# Loops, charges and a nonpolar patch on an ArnR1-like protein

A binder at this site must reconcile two kinds of chemistry. Nonpolar side chains on the target need covering, yet they lie among charged residues and exposed loop backbone, which are costly to bury without polar partners. The target is an ArnR1-like winged helix-turn-helix domain-containing protein from a Candidatus Verstraetearchaeota archaeon.

Target sequence: MPSEMKLTFMQKCIIKYLGQRIPKREEADKNPIPKGEVMEFTMKEMAKAKDTGIKGSAAGTARWPVMFESALKDLVKAGLVKEMKGFLSSKLTLTESGFQTYDQLIKEEQKQ

The starting binder is an 87-residue miniprotein with three helices: DKAEIIVFVYLFIQELIEEILEEEEPDDEELEKIAEILKPMIDMLEEIEEEVEEESDEEAEKIFDMILFYYFLLKIIIEENREEEEN

Computed backbone of the complex, before any changes:
């Protein structure tokens, strides 16, 4: 079961990558992570989770970007992720609550 | 204009990649050639973004996200094919 909040696998990937990539939490807003990096990581992780590679996984379908955007918007609405929009692209960072969620995810993984 | 060019490029790439994904044994050389074409296009789009004022455009962002998706998908397929050949 996920943490206190019900997170999908895709949402866990987003939070884990951001928590790993942001070097200093006090500077999280100064160095946001390109959404494309988060997308690529999440695609790779979803392909691995099914043991069938990307051709046989949800990560390899054209519906994937819609699912990713929906998952991301839910994280933003929940106050865990902050999206900083540009003209064509976005950069992502974690809020304080997002870092707390990251810590919970890592603790849960270590217990297993 | 620039936005129209981006859309035309995206539609062409989308069709080509979807045809390749339907093949049982895609040609690795063809996949690599397409990846080499996509990378400069993505770089060009990022350069265009720097020239445009900071107004967000939801439709343009969706199109850019789809271009990135297909690019990453292609790279992952190429890497998977290489791993299968080594094993």
């Amino acid at each position: 079961m996920p943490s206190e909040m019900k997170l999908t696998f895709m949402q866990k990937c987003i939070i884990k990558y951001l928590g790993q990539r942001i070097p200093k939490r006090e500077e999280a807003d100064k160095n946001p992570i390109p959404k494309g990096e988060v997308m690529e990581f999440t695609m790779k992780e979803m392909a691995k989770a099914k043991d069938t590679g990307i051709k046989g996984s949800a990560a390899g379908t054209a519906r994937w970007p819609v699912m990713f955007e929906s998952a991301l918007k839910d994280l933003v609405k929940a106050g865990l992720v902050k999206e900083m929009k540009g003209f064509l692209s976005s950069k992502l960072t974690l809020t304080e609550s997002g870092f707390q969620t990251y810590d919970q995810l890592i603790k849960e993984e270590q217990k297993q | 204009d620039k936005a129209e060019i981006i859309v035309f490029v995206y539609l062409f790439i989308q069709e080509l990649i979807e045809e390749i994904l339907e093949e049982e044994e895609p040609d690795d050389e063809e996949l690599e050639k397409i990846a080499e074409i996509l990378k400069p296009m993505i770089d060009m789009l990022e350069e265009i973004e720097e020239e445009v004022e900071e107004e967000s455009d939801e439709e343009a962002e969706k199109i850019f996200d789809m271009i990135l998706f297909y690019y990453f998908l292609l790279k992952i397929i190429i890497e998977e094919n290489r791993e299968e050949e080594e094993n």

Every structure here is a model, and every verdict on binding is a prediction drawn from a modeled interface, not a measurement. Each design is built from and compared with the incumbent, the best so far. Residues belong to the binder unless marked as the target's.

## The target's Phe87 loop and Lys35

The first design puts phenylalanine in place of Leu45 and asparagine in place of Glu55, which graze target Leu88 and Phe87, respectively. The predicted effect is strongly negative. No reliable pose emerges, and such faint original contacts do not explain why.

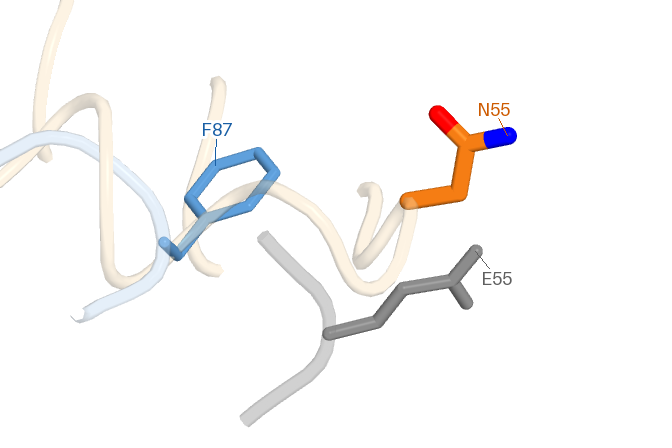
Asparagine in place of Glu55, laid onto the earlier pose near target Phe87, with the old side chain gray, the new orange and the target blue. In every panel, a dashed line is a polar contact in that particular model; a bond that most other predictions lack is treated as absent in the text.

Next come isoleucine in place of Val52, a loop residue against target Phe87, and tyrosine in place of Asp65, which forms a salt bridge from helix 3 to target Lys35. The predicted effect is negative. Ile52 keeps its contact, while Tyr65 lies against target Lys35, Met39 and Ser89 and hydrogen-bonds to the Ser90 backbone. These gains may not repay the lost charge pair.

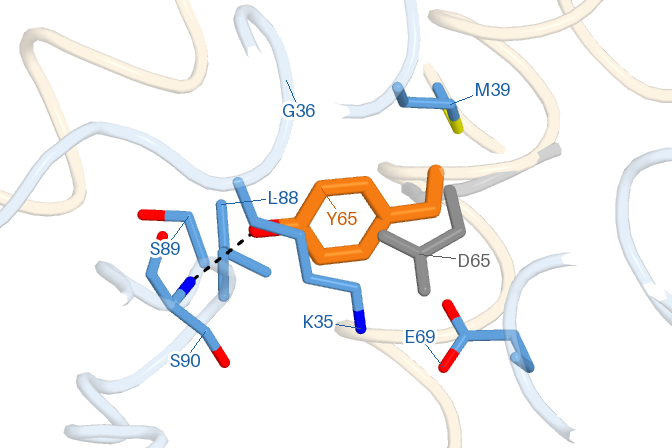
Tyrosine in place of Asp65, near target Lys35, Met39, Ser89 and Ser90.

Glu49, in helix 2, hydrogen-bonds to the backbone of target Phe87, Leu88 and Ser89, while Leu68 brushes target Gly36 and Met39. With aspartate in place of Glu49 and lysine in place of Leu68, the predicted effect is positive, and both join the incumbent. Asp49 keeps the backbone bonds except that to target Ser89, which Lys68 grazes. Glu54, Ser56 and Glu61 gain contacts in and beside the same target loop, so the shorter acid may seat it better.

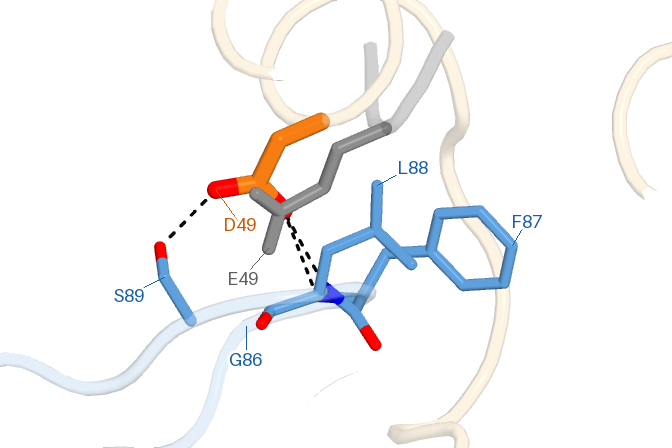
Aspartate in place of Glu49, beside target Phe87, Leu88 and Ser89.

Another design has methionine in place of Asp65, the partner of target Lys35, and threonine in place of Phe72, which covers target Gly36, Met39, Glu40 and Met43. Here the predicted effect is negative. Met65 meets target Lys35, Met39 and Phe68 but offers no charge, and the small Thr72 reaches only target Glu40 and Met43. Either loss could be responsible.

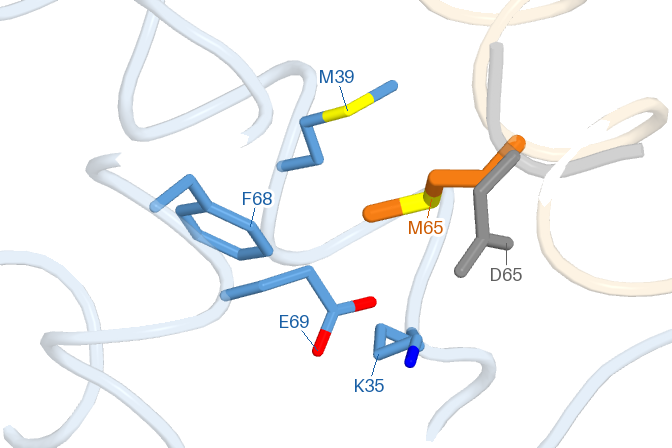
Methionine in place of Asp65, near target Lys35, Met39 and Phe68.

Four changes arrive together: threonine in place of Ile34, serine in place of Val52, proline in place of Ser56 and threonine in place of Ile77. Ile34 has no lasting contact, Val52 meets target Phe87, Ser56 touches target Lys85 and bonds to the Gly86 backbone, and Ile77 meets target Lys55. The predicted effect is positive, and all four carry forward. Ser52 keeps its contact, Thr34 stays clear and Thr77 only skims the target. Pro56 rests on target Lys85 and Gly86 and may stiffen the binder's loop, though its contribution is not isolated.

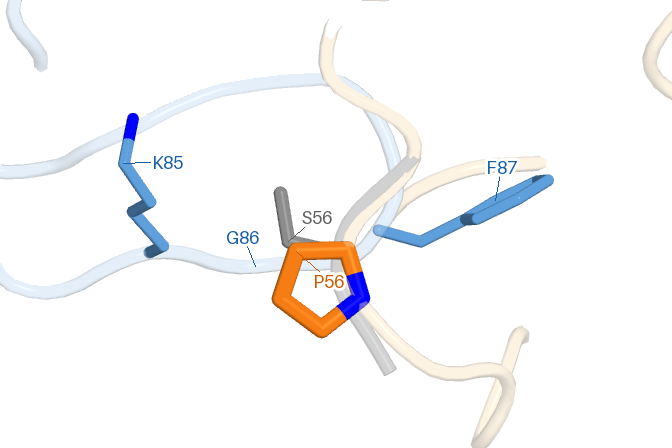
Proline in place of Ser56, beside target Lys85, Gly86 and Phe87.

## The binder's loop and the polar rim

Asp57 pairs backbone to backbone with target Phe87, Glu58 grazes target Lys85, Lys75 bridges to target Glu40, and Glu80 bonds to the backbone of target Ile54. A design with proline in place of Asp57, arginine in place of Glu58, alanine in place of Lys75 and phenylalanine in place of Glu80 has a negative predicted effect. Both hydrogen bonds and the salt bridge vanish, probably at some cost. Proline has no backbone NH to donate, and Phe80 merely brushes target Asp51.

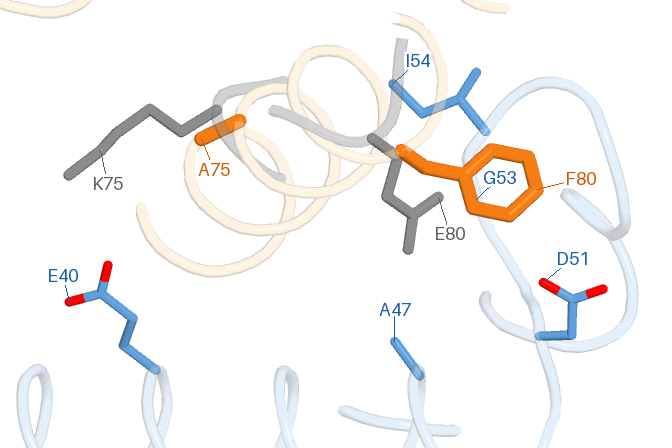
Phenylalanine in place of Glu80 and alanine in place of Lys75, with target Glu40, Asp51 and Ile54.

Glutamate in place of Asp49, which grips the backbone of the target's Phe87 loop, accompanies tyrosine in place of Phe64, which lies on target Leu88. The predicted effect is negative. Tyr64 keeps its contact, while Glu49 exchanges a hydrogen bond with the target's Ser89 side chain for one with its backbone. The result fits a preference for the shorter acid, although the added hydroxyl could also matter.

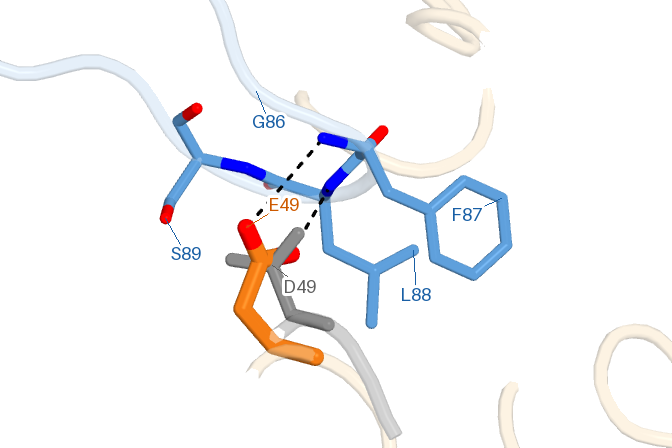
Glutamate in place of Asp49, beside target Phe87, Leu88 and Ser89.

Serine in place of Asp65, the counter-charge to target Lys35, is paired with valine in place of Lys68, which skims target Ser89. The predicted effect is large and negative. Val68 reaches target Met39, but Ser65 hardly meets the target, and Phe64 leaves target Leu88. The missing salt bridge is again a likely contributor.

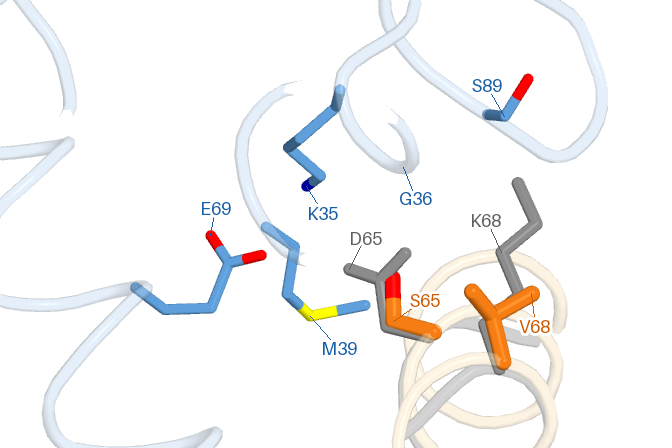
Serine in place of Asp65 and valine in place of Lys68, near target Lys35, Met39 and Ser89.

Glu58 lightly touches target Lys85, and Glu79 forms a salt bridge with target Lys44. For aspartate in place of Glu58 and alanine in place of Glu79, the predicted effect is roughly neutral, and the incumbent stays. Asp58 gains a bridge to target Lys85 while Ala79 loses contact, so the changes may cancel.

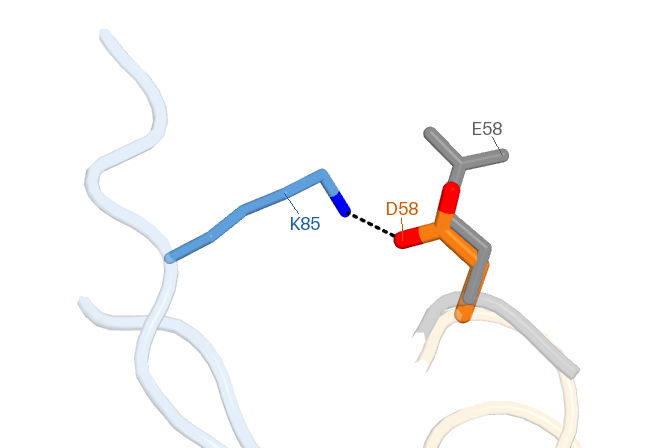
Aspartate in place of Glu58, beside target Lys85.

The next design has tyrosine in place of Leu45, aspartate in place of both Ser52 and Glu55, and lysine in place of Glu80. Leu45 grazes target Leu88, Ser52 and Glu55 adjoin target Phe87, and Glu80 holds target Gly53 and Ile54. Its predicted effect is negative. Tyr45 meets target Leu88 more fully, and the aspartates keep the old contacts. Lys80 bridges to target Asp51, but the hold on target Ile54 and the bridge from Glu79 are lost, perhaps outweighing that gain.

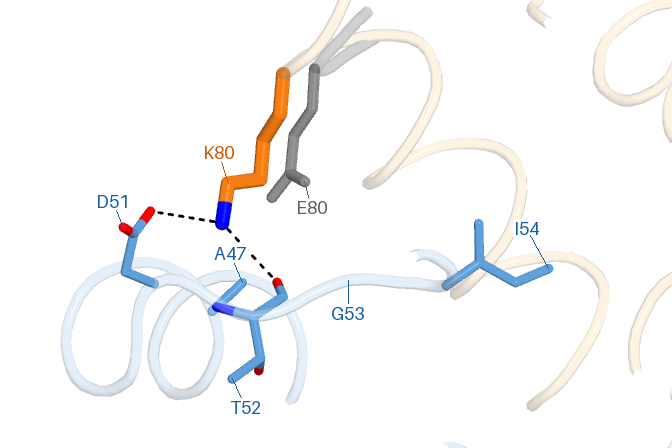
Lysine in place of Glu80, near target Asp51, Gly53 and Ile54.

## The surface beyond the contacts

Neither Glu22 nor Glu84 steadily touches the target. With alanine in place of Glu22 and arginine in place of Glu84, the predicted effect is positive, and this becomes the incumbent. Neither new residue makes steady contact, although Asp49 regains its bond to the backbone of target Ser89 and Ile6 shifts from target Leu88 to Phe87. Any benefit is presumably indirect, perhaps from easing the binder's excess negative charge.

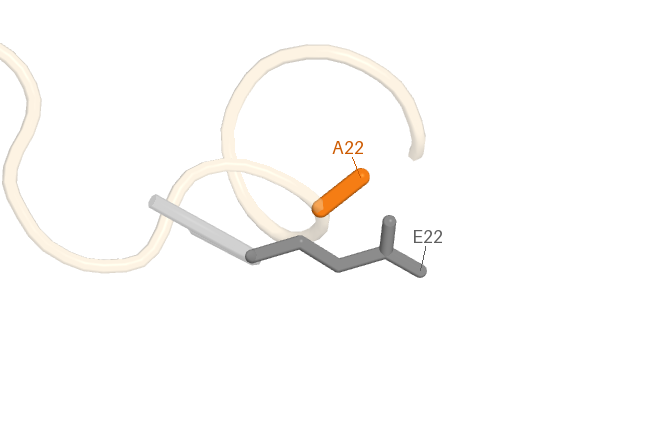
Alanine in place of Glu22, with no target residue near enough to draw.

Glu4 and Asn81 likewise lack lasting contacts. Methionine in place of Glu4 and lysine in place of Asn81 give a negative predicted effect. Both stay clear of the target, but Arg84 now approaches target Lys55. That repulsion may contribute, though the contacts offer no firm explanation.

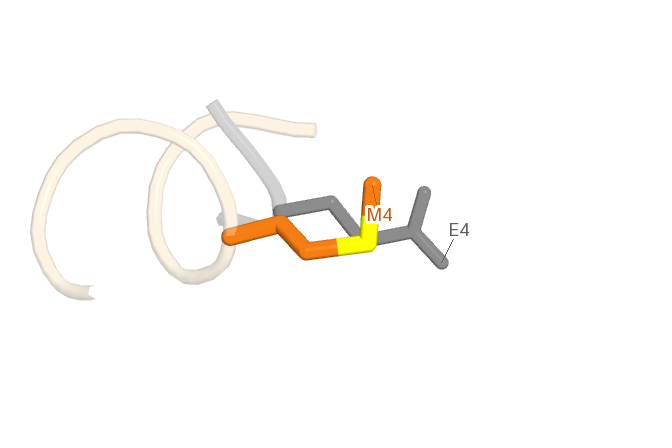
Methionine in place of Glu4, with the old binder laid onto the new pose and no target residue near enough to draw.

## Helix 3 and the nonpolar patch

Phe69 nestles among target Met43, Ala59, Thr61, Trp64 and Pro65. Alanine in place of Phe69 comes with aspartate in place of Glu46, isoleucine in place of Ser52 and asparagine in place of Glu80, which border target Ser89, Phe87 and Ile54, respectively. The predicted effect is strongly negative. Ala69 reaches only target Pro65, probably leaving a hollow, and Asn80 loses the backbone bond to target Ile54.

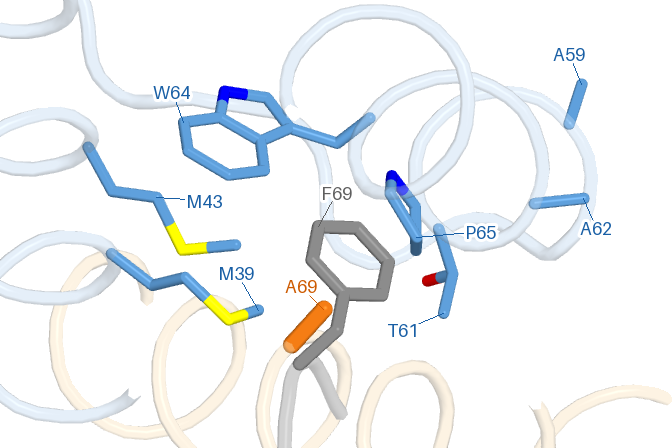
Alanine in place of Phe69, facing target Met43, Trp64 and Pro65.

Leucine in place of Phe69, in that same pocket, is combined with leucine in place of Pro56, asparagine in place of Asp57 and tryptophan in place of Tyr70. Pro56 and Asp57 line target Lys85 through Phe87, and Tyr70 brushes target Ala62. The predicted effect is negative by a wide margin. The loop contacts persist, but Leu69 trades target Ala59 and Thr61 for Met39, and salt bridges to target Lys85 and Lys44 disappear. Leucine may fill the pocket less well than a flat ring.

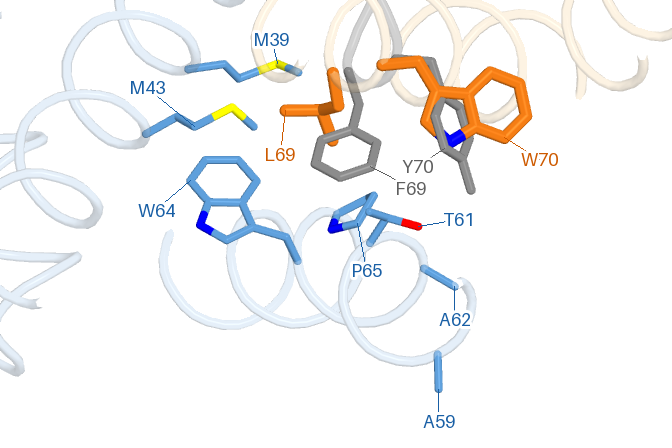
Leucine in place of Phe69 and tryptophan in place of Tyr70, near target Met43, Thr61, Trp64 and Pro65.

A further design pairs leucine in place of the pocket residue Phe69 with glutamate in place of Asp65, the partner of target Lys35. Again the predicted effect is strongly negative. Leu69 misses target Ala59 and Trp64, and Glu65 keeps the charge yet loses the salt bridge. Side-chain geometry appears to matter as well as chemical class.

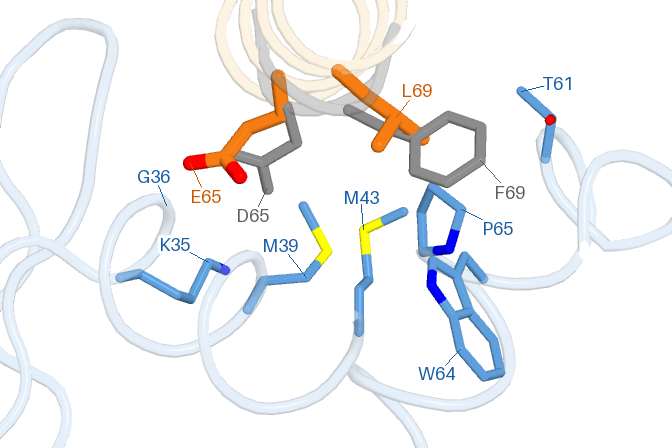
Leucine in place of Phe69 and glutamate in place of Asp65, near target Lys35, Met43 and Trp64.

## The flanks of the site

Glu55 and Glu58 only skim target Phe87 and Lys85, respectively. With proline in place of Glu55 and glutamine in place of Glu58, the predicted effect is negative. Pro55 remains marginal, Gln58 loses contact, and Asp49 releases the backbone of target Ser89. Removing acids near a lysine-rich surface may weaken attraction, but the contacts settle little.

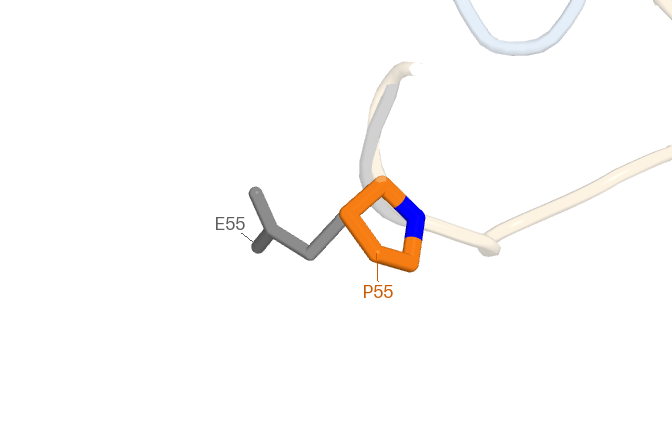
Proline in place of Glu55, with no target residue near enough to draw.

Leucine in place of Glu46, which grazes target Ser89, joins tyrosine in place of Thr77, which grazes target Ile54 and Lys55. The predicted effect is negative. Leu46 makes no steady contact. Tyr77 settles against both its neighbors, but Phe69 loses target Ala59 and Thr61, suggesting that bulk at the edge disturbs the center.

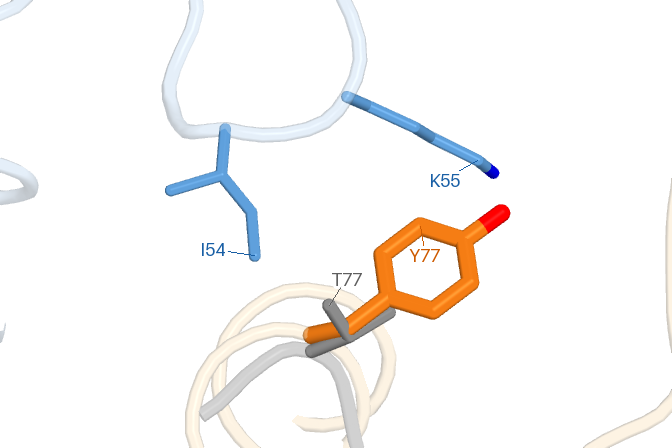
Tyrosine in place of Thr77, beside target Ile54 and Lys55.

Phe72 spans target Gly36, Met39, Glu40 and Met43, while Glu80 holds target Gly53 and Ile54. Tryptophan in place of Phe72 and lysine in place of Glu80 have a large negative predicted effect. Trp72 retains only target Glu40 and Met43, Lys80 bonds instead to the backbone of target Thr52, and Ile76 loses target Lys44 and Ile54. Together they seem to unseat this end of helix 3.

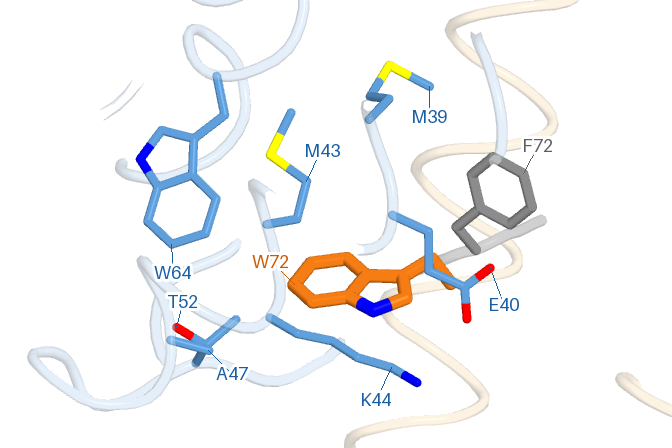
Tryptophan in place of Phe72, near target Met39, Glu40 and Met43.

## The whole interface

The best design overall carries Ala22, Thr34, Asp49, Ser52, Pro56, Lys68, Thr77 and Arg84. It is predicted to be far better than the start, with a confidently modeled interface.

Final sequence: DKAEIIVFVYLFIQELIEEILAEEEPDDEELEKTAEILKPMIDMLEEIDEESEEEPDEEAEKIFDMIKFYYFLLKITIEENREREEN

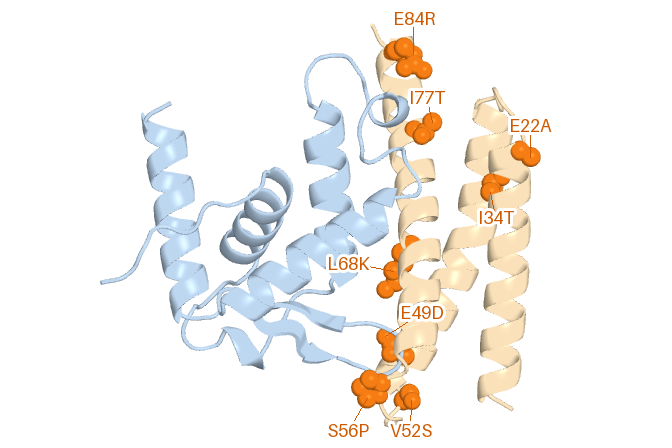
The final complex, with the target pale blue, the binder pale orange and side chains that differ from the start as orange spheres.

Because changes always came in groups, preferences at single positions remain inferences. The predictions favor phenylalanine at 69, against target Met43, Trp64 and Pro65, and at 72, across the target's Gly36 to Met43 helix. Nonpolar Phe64, Met66, Leu73 and Ile76 extend the covered surface.

Around that core they favor precisely placed acids: Asp49 for the backbone of the target's Phe87 loop, Glu61 for target Lys35 and Lys85, Asp65 for target Lys35, and Glu80 for the backbone of target Ile54. Lys75 and Glu79 complement target Glu40 and Lys44. The favored binder loop has a small Ser52, a rigid Pro56 and a residue at 57 able to pair its backbone with target Phe87.

The models argue against shrinking Phe69, resizing Phe72, replacing Asp65 even with glutamate, and giving up the backbone bond of Glu80 for new contacts at the rim.